# A helical minibinder against ribonuclease VapC

The target is the bacterial ribonuclease VapC.

Target sequence: MSRAVLDASALLALLNQEVGAEKVAPFLADAAISTVNLAEVVTRLALAGMPESAIREVLNVLPLETVLFDVEQSIEVGLLAPATRPSGLSLGDRVCLVLARRLDATAVTADQAWADIDAGVSVKLIR

Starting binder: MKKKKKKKKKRKKLLKKRLKKFKKFDKFLKDFLEENGDEAKETAENLLKFPKMIMKIIREELKKL

Computed backbone of the complex, before any changes:
């Protein structure tokens, strides 16, 4: 339906079949992810013991548009920090929100802290 | 008109392509676990469910087209 941008928590919930995975799956029809959030996902898979070859196959099967993180996004992420600091959102969280705003998309997350964020972006909580 | 029919045909082709990729991935995971048993076992076991969930959704969508 509407375009989605996934954060790391949403994608990991799908891959690990956590609570909310079924809410993420429909968004894959037209989804994007920042390379920063993708790095977070790869980090978690590597720490869980997955070798490079298996990680690469996971990335290959995912029907996600990967969007490179650039200088303009870096500026927007930094400028979003004052508004999101009280809620404790990480750098990666702000990266996801900025991309969603740029793409006029829904930011999809498992992190309930996003429910109260006024960042001009529609947010979908999967749990 | 012609755009609606063309859009439906394009979506059907996309879904079939994705289904083929997920079938291949499912086989890869099965083979991987047989060869590497204990390594990343819990993550890999949960990951086996992921392609099956997606393939089920894709097959249901294809039936509607």

All structures and effects described here come from computational prediction, and none has been confirmed by experiment.

## The central hydrophobic face

Within the binder, the F22M+M53A change is predicted to leave affinity about the same. Met22 rests on target Val61 as Phe22 does, while Ala53 gives up the methionine's packing against target Gln17, Ala21 and Glu22 and only grazes Gln17. Binder Arg18 gains a hydrogen bond to the backbone of target Leu28, which may offset this and lost contacts with target Asn16, Ala54 and Leu62. The starting design remains the baseline.

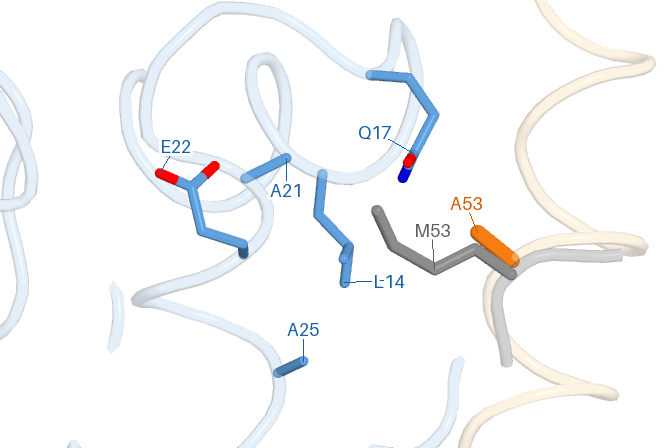
M53A near target Gln17, Ala21 and Glu22, with the old side chain gray, the new one orange and target residues blue. Each close-up shows one of several predicted models, with close polar atoms joined by dashes; the description keeps to bonds found in a majority of the models.

F25L+F28Y, set against the baseline, is predicted to bind far more weakly. In the baseline's first helix, Phe25 covers target Glu57, Val58 and Val61, and Phe28 lies on target Ala54 and Glu57. The mutant has no reliable docked position. Leucine may cover too little of this patch, though the two substitutions cannot be judged separately.

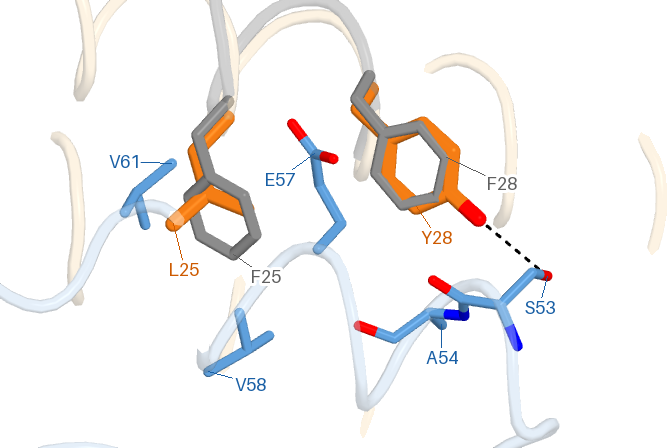
F25L and F28Y beside target Ala54, Glu57, Val58 and Val61.

## The region around target Met50 and Pro51

The E39R+A40V mutant is expected to be less able to bind the target. Neither original residue, both in the binder's second helix, touches VapC steadily, yet the mutant's placement becomes uncertain. The contacts do not explain this loss.

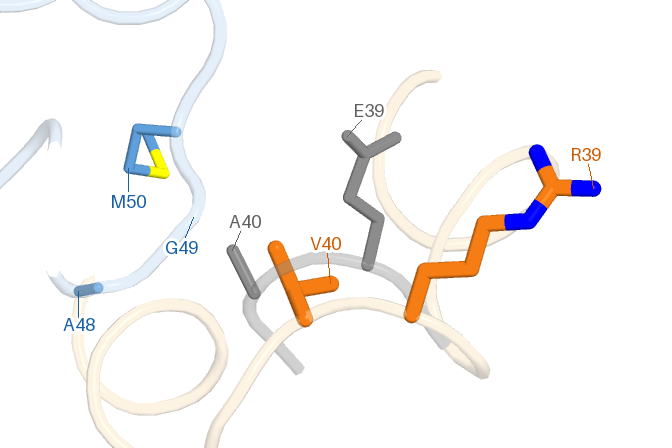
E39R and A40V with target Ala48, Gly49 and Met50.

The F28K+L47Y+M53K change sharply decreases predicted affinity, and no dependable complex emerges. Besides altering Phe28 and Met53, it replaces binder Leu47, which nestles against target Leu15 and Met50. Two lysines and a bulky, hydroxyl-bearing ring plausibly suit these largely nonpolar contacts poorly.

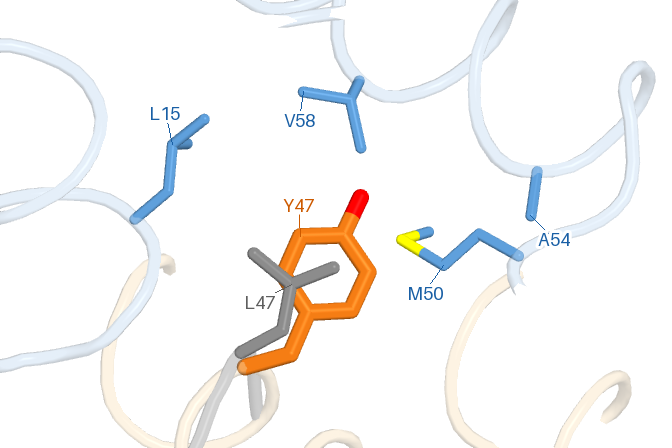
L47Y, laid onto the earlier design's pose, near target Leu15, Met50 and Val58.

Against the baseline, F32H+A40M is much weaker in predicted binding. Binder Phe32 lies on target Pro51 and Ala54, whereas Ala40 has no steady partner. Histidine keeps a ring but makes it smaller and more polar, which may be why the mutant finds no settled position; Met40 could also contribute.

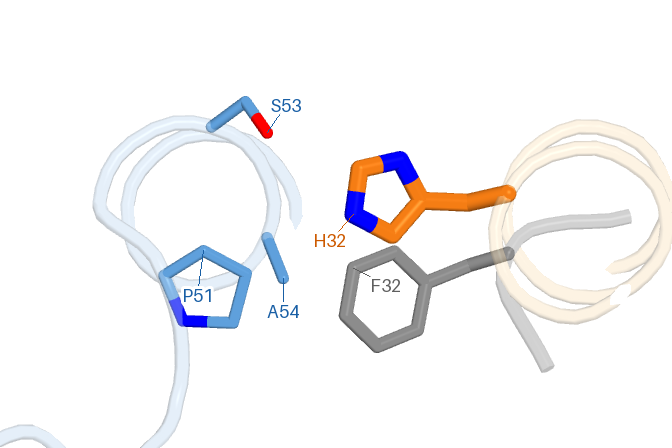
F32H beside target Pro51, Ser53 and Ala54.

## The surface around target Val61, Leu62 and Pro63

F28G+N46S+F50R is expected to leave the binder far less able to bind, and its docking is unresolved. Binder Phe50 normally sits among target Leu14, Leu15 and Leu62, an unpromising environment for a charged arginine. Glycine also removes the ring at position 28 and tends to loosen helices, while serine shortens the side chain that meets target Asn16.

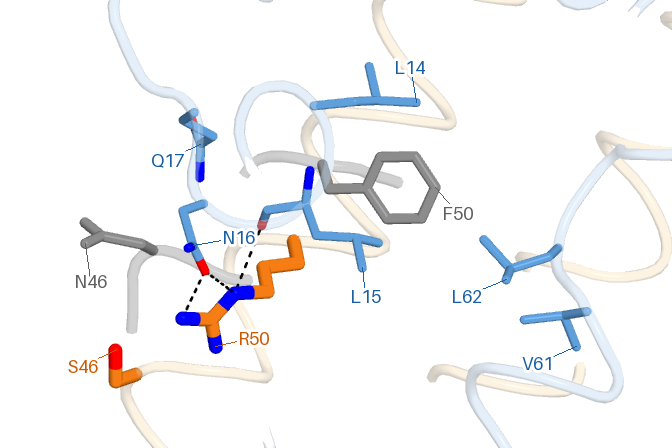
F50R and N46S near target Leu14, Leu15, Asn16 and Leu62.

Within the binder, R18Y+T43Y greatly lowers computed affinity. Binder Arg18 leans on target Pro63, while Thr43 only brushes target Asn16, Ala48 and Met50. Without a trustworthy model of the bound mutant, it is unclear whether losing the arginine or accommodating either ring is responsible.

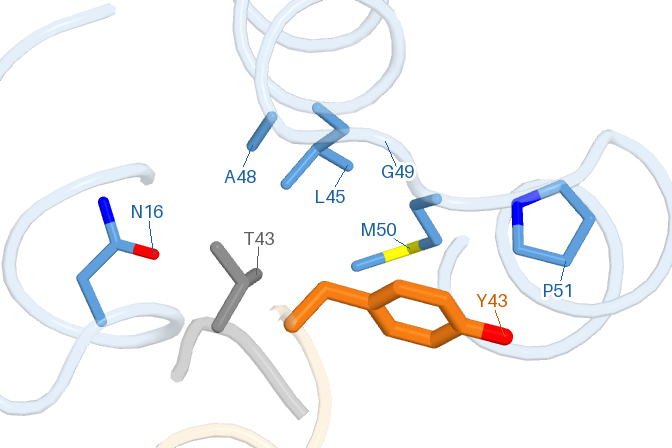
T43Y near target Asn16, Ala48, Met50 and Pro51.

R18Y+F25D+A40G versus the baseline is far weaker by prediction, with no consistent placement. Aspartate puts a negative charge where binder Phe25 meets target Val58, Val61 and the acidic Glu57. Lost packing and repulsion are both likely, although the recurring Tyr18 and the flexible Gly40 may add to the cost.

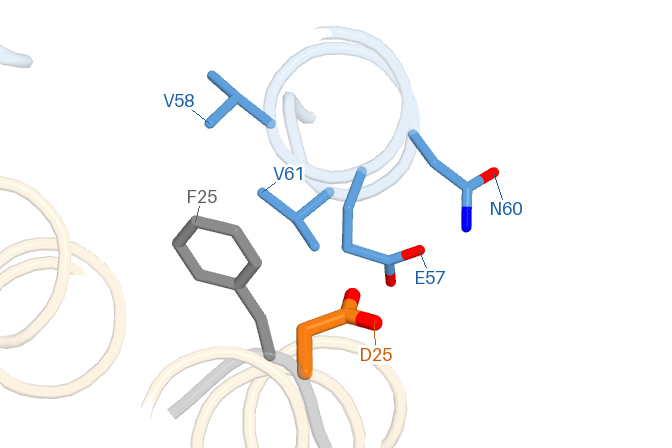
F25D facing target Glu57, Val58 and Val61.

The F22A+F25L+K49R mutant is expected to be much less able to bind. Both phenylalanines covering target Val61 shrink, and the binder lysine touching target Gln17 becomes a similarly charged arginine. The bound arrangement is again indeterminate, as with the earlier Leu25 mutant, suggesting that position 25 prefers the broad ring.

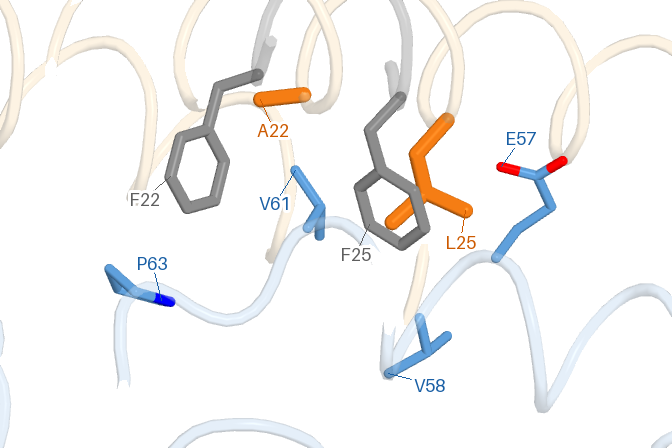
F22A and F25L beside target Glu57, Val58, Val61 and Pro63.

The F22Y+T43P+F50A change brings a large fall in predicted affinity and leaves the docking uncertain. Alanine cannot fill the space that binder Phe50 occupies among the target leucines, and proline at position 43 may distort the second helix. Either could mask the effect of adding a hydroxyl near target Val61.

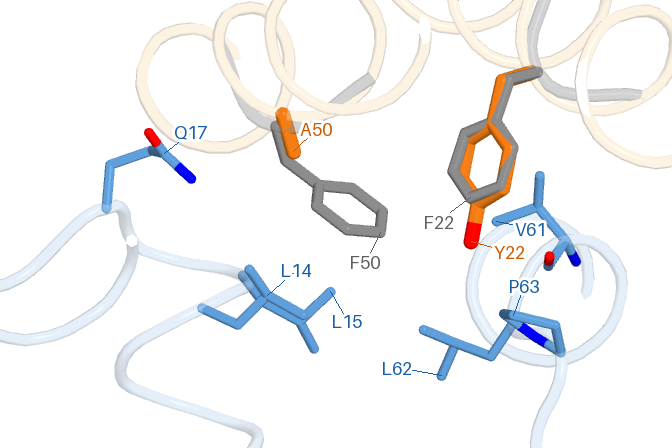
F50A and F22Y, laid onto the earlier design's pose, near target Leu14, Leu15, Val61 and Leu62.

## The second helix against target Leu14 to Gln17

Compared with the baseline, F22Y+L47V is modelled as a far weaker binder, with no credible bound position. Valine is shorter than leucine and less suited to a helix, so it may fall short of target Leu15 and Met50. Binder Tyr22 may also place a polar group awkwardly against target Val61.

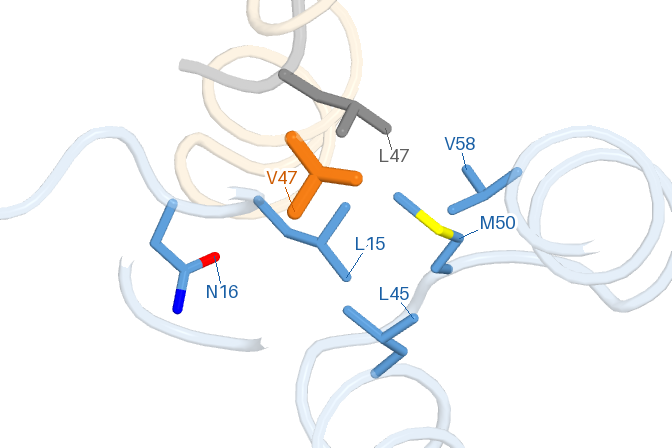
L47V near target Leu15, Met50 and Val58.

F28K+L47F+K49Y is expected to make the binder far less able to engage VapC. A rigid ring replaces binder Leu47, lysine replaces the ring lying on target Ala54, and tyrosine replaces the lysine beside target Gln17. No firm complex is predicted. Both mutants with an aromatic residue at position 47 also carry F28K, so crowding there remains only a possibility.

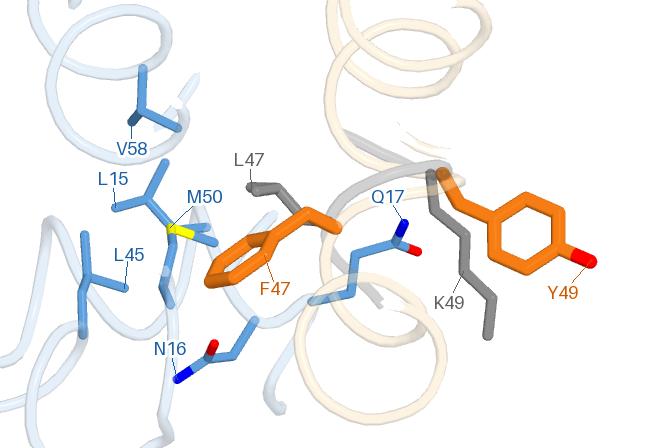
L47F and K49Y near target Leu15, Gln17 and Met50.

Within the binder, F22V+N46S+I54K markedly reduces predicted affinity, and the mutant cannot be placed reliably. The side chains meeting target Val61 and Asn16 both shorten. Binder Ile54 makes only glancing contact with target Leu14, Ala25 and Leu28, but a charge beside those nonpolar residues could still be costly.

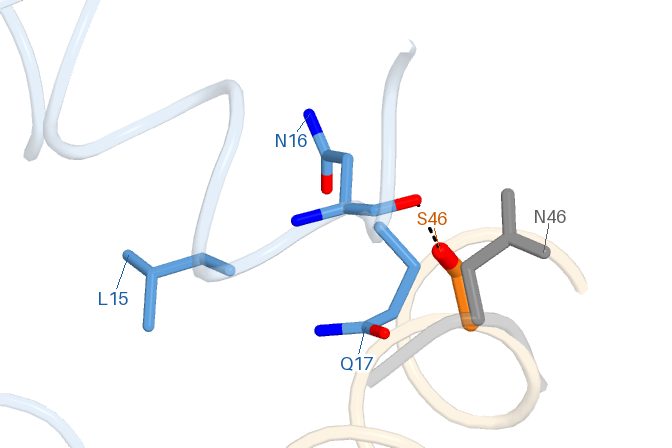
N46S beside target Leu15, Asn16 and Gln17.

K49L+F50Y+I57A against the baseline gives far weaker computed binding and no well-defined complex. Tyrosine preserves the ring of binder Phe50 but may bring its hydroxyl among target leucines that offer no polar side chain in return. The mutant also replaces the lysine contacting target Gln17 and trims binder Ile57, which skims target Ala25.

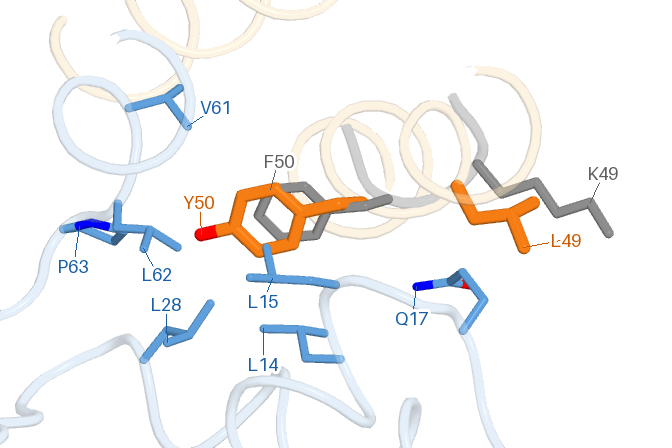
F50Y and K49L, laid onto the earlier design's pose, near target Leu14, Leu15, Gln17 and Leu62.

## The edges of the interface

The R11K+F28Y+M55I mutant is expected to be better able to bind the target. Binder Tyr28 keeps the packing on target Ala54 and Glu57 and adds a hydrogen bond to the Ala54 backbone. Positions 11 and 55 have no steady target contact before or after, so this bond is the likeliest explanation, though it is not tested alone. The result also points to Leu25 as the liability in F25L+F28Y. All three substitutions enter the baseline.

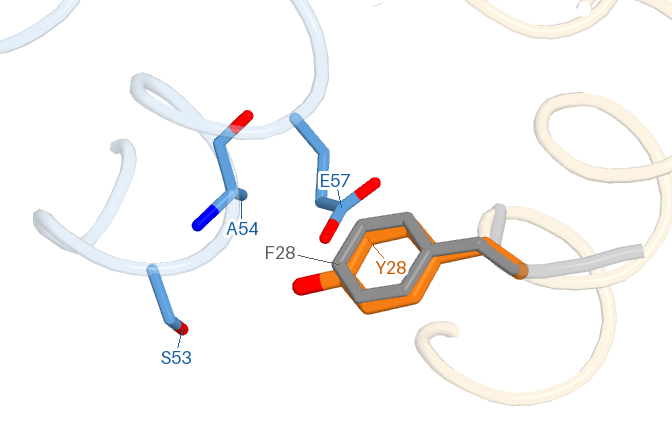
F28Y beside target Ser53, Ala54 and Glu57.

On this new baseline, the R18H+E60K change steeply decreases predicted affinity, leaving no dependable docking. Histidine has less reach than the arginine lying on target Pro63. Binder Glu60 has no steady target contact, but reversing its charge in an already lysine-rich chain might disturb the binder itself.

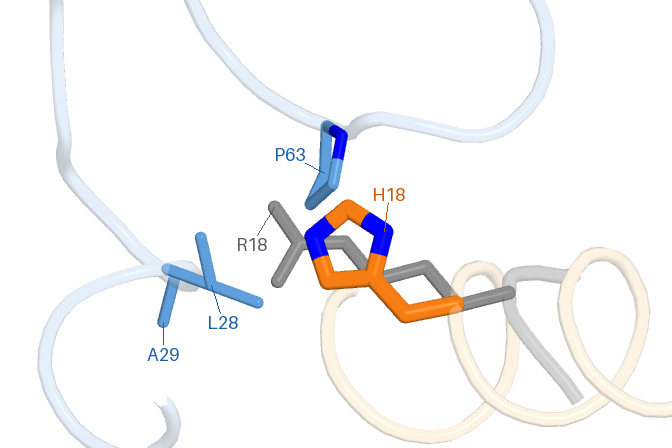
R18H near target Leu28, Ala29 and Pro63.

T43W+L47M versus the baseline is far stronger in predicted binding. Where binder Thr43 merely grazes target Ala48 and Met50, tryptophan spreads across target Gly49, Met50, Pro51 and Ala54. Binder Met47 retains the contacts that Leu47 has in this baseline with target Leu15 and Val58, but loses Met50. The broad indole probably buries an underused surface while flexible methionine makes room, although their shares cannot be separated. The earlier Tyr43 mutant, with a smaller ring and different accompanying residues, cautions against assuming that any aromatic will serve. Both substitutions join the baseline.

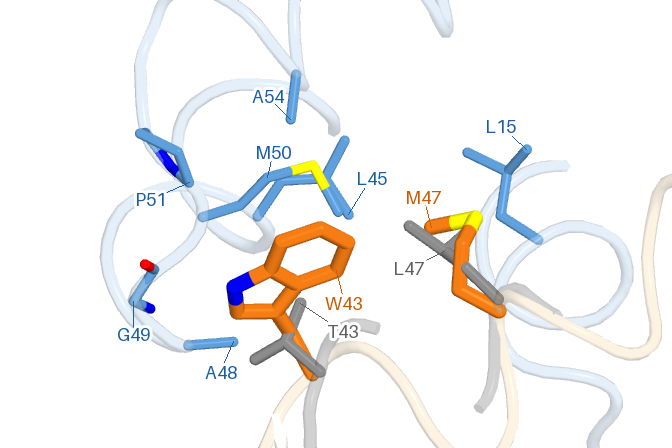
T43W and L47M near target Leu15, Gly49, Met50, Pro51 and Ala54.

R18H+I54M is expected to leave the binder less able to bind than this baseline. His18 still meets target Pro63 but lacks the hydrogen bond that Arg18 makes to the backbone of target Leu28. Binder Met54 now packs against that leucine, while binder Phe22 loses target Pro63 and binder Asn46 loses target Asn16. The added packing apparently fails to make up for these losses, and the baseline stands.

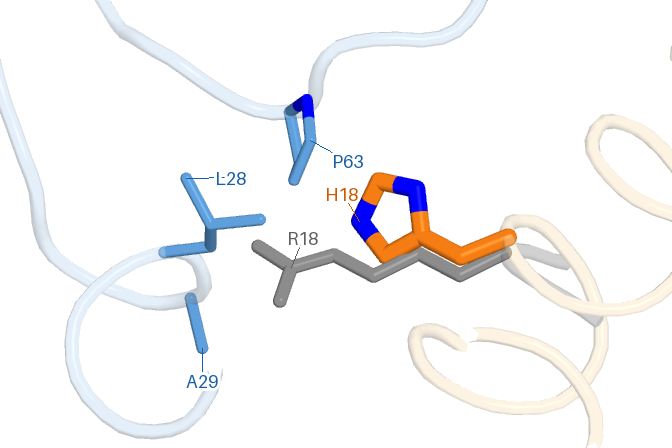
R18H with target Leu28, Ala29 and Pro63.

## The whole interface

The best design overall carries R11K+F28Y+T43W+L47M+M55I. It is predicted to bind far more strongly than the starting design, with a confidently modelled interface.

Final binder: MKKKKKKKKKKKKLLKKRLKKFKKFDKYLKDFLEENGDEAKEWAENMLKFPKMIIKIIREELKKL

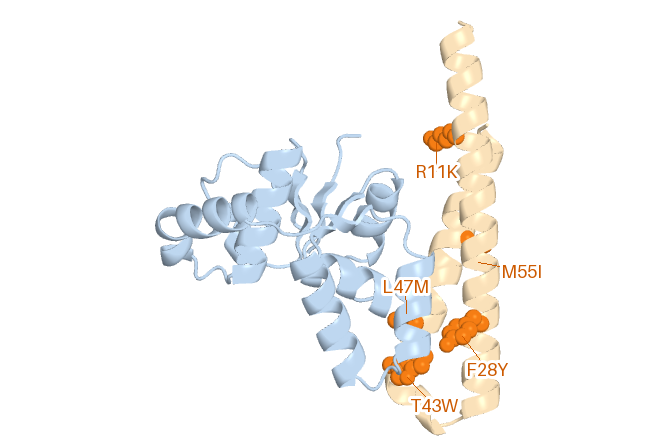
The whole final complex, with the target pale blue, the binder pale orange and the side chains that differ from the start shown as orange spheres.

## What VapC asks of a binder

The predictions favor a broad hydrophobic face spanning both binder helices. On the first, Phe22 and Phe25 cover the patch around target Val61, and Phe32 meets target Pro51. On the second, they favor Trp43 over the target's Gly49 to Pro51 loop, paired with a flexible Met47 against target Leu15 and Val58, and Phe50 on target Leu14 and Leu15. Methionine at position 22 with alanine at 53 appears tolerable.

The preferred polar groups reach the target's backbone: binder Arg18 bonds to Leu28, Lys21 to Asn60 and Tyr28 to Ala54. Binder Asn46 and Lys49 line the edge at target Asn16 and Gln17.

The predictions argue against shrinking or charging the aromatic positions 25, 28 and 50, adding polarity at 32 or 50, replacing Arg18, and putting proline or glycine within the helices. Because every mutant combines substitutions, these preferences are firmer as a pattern than for any single residue.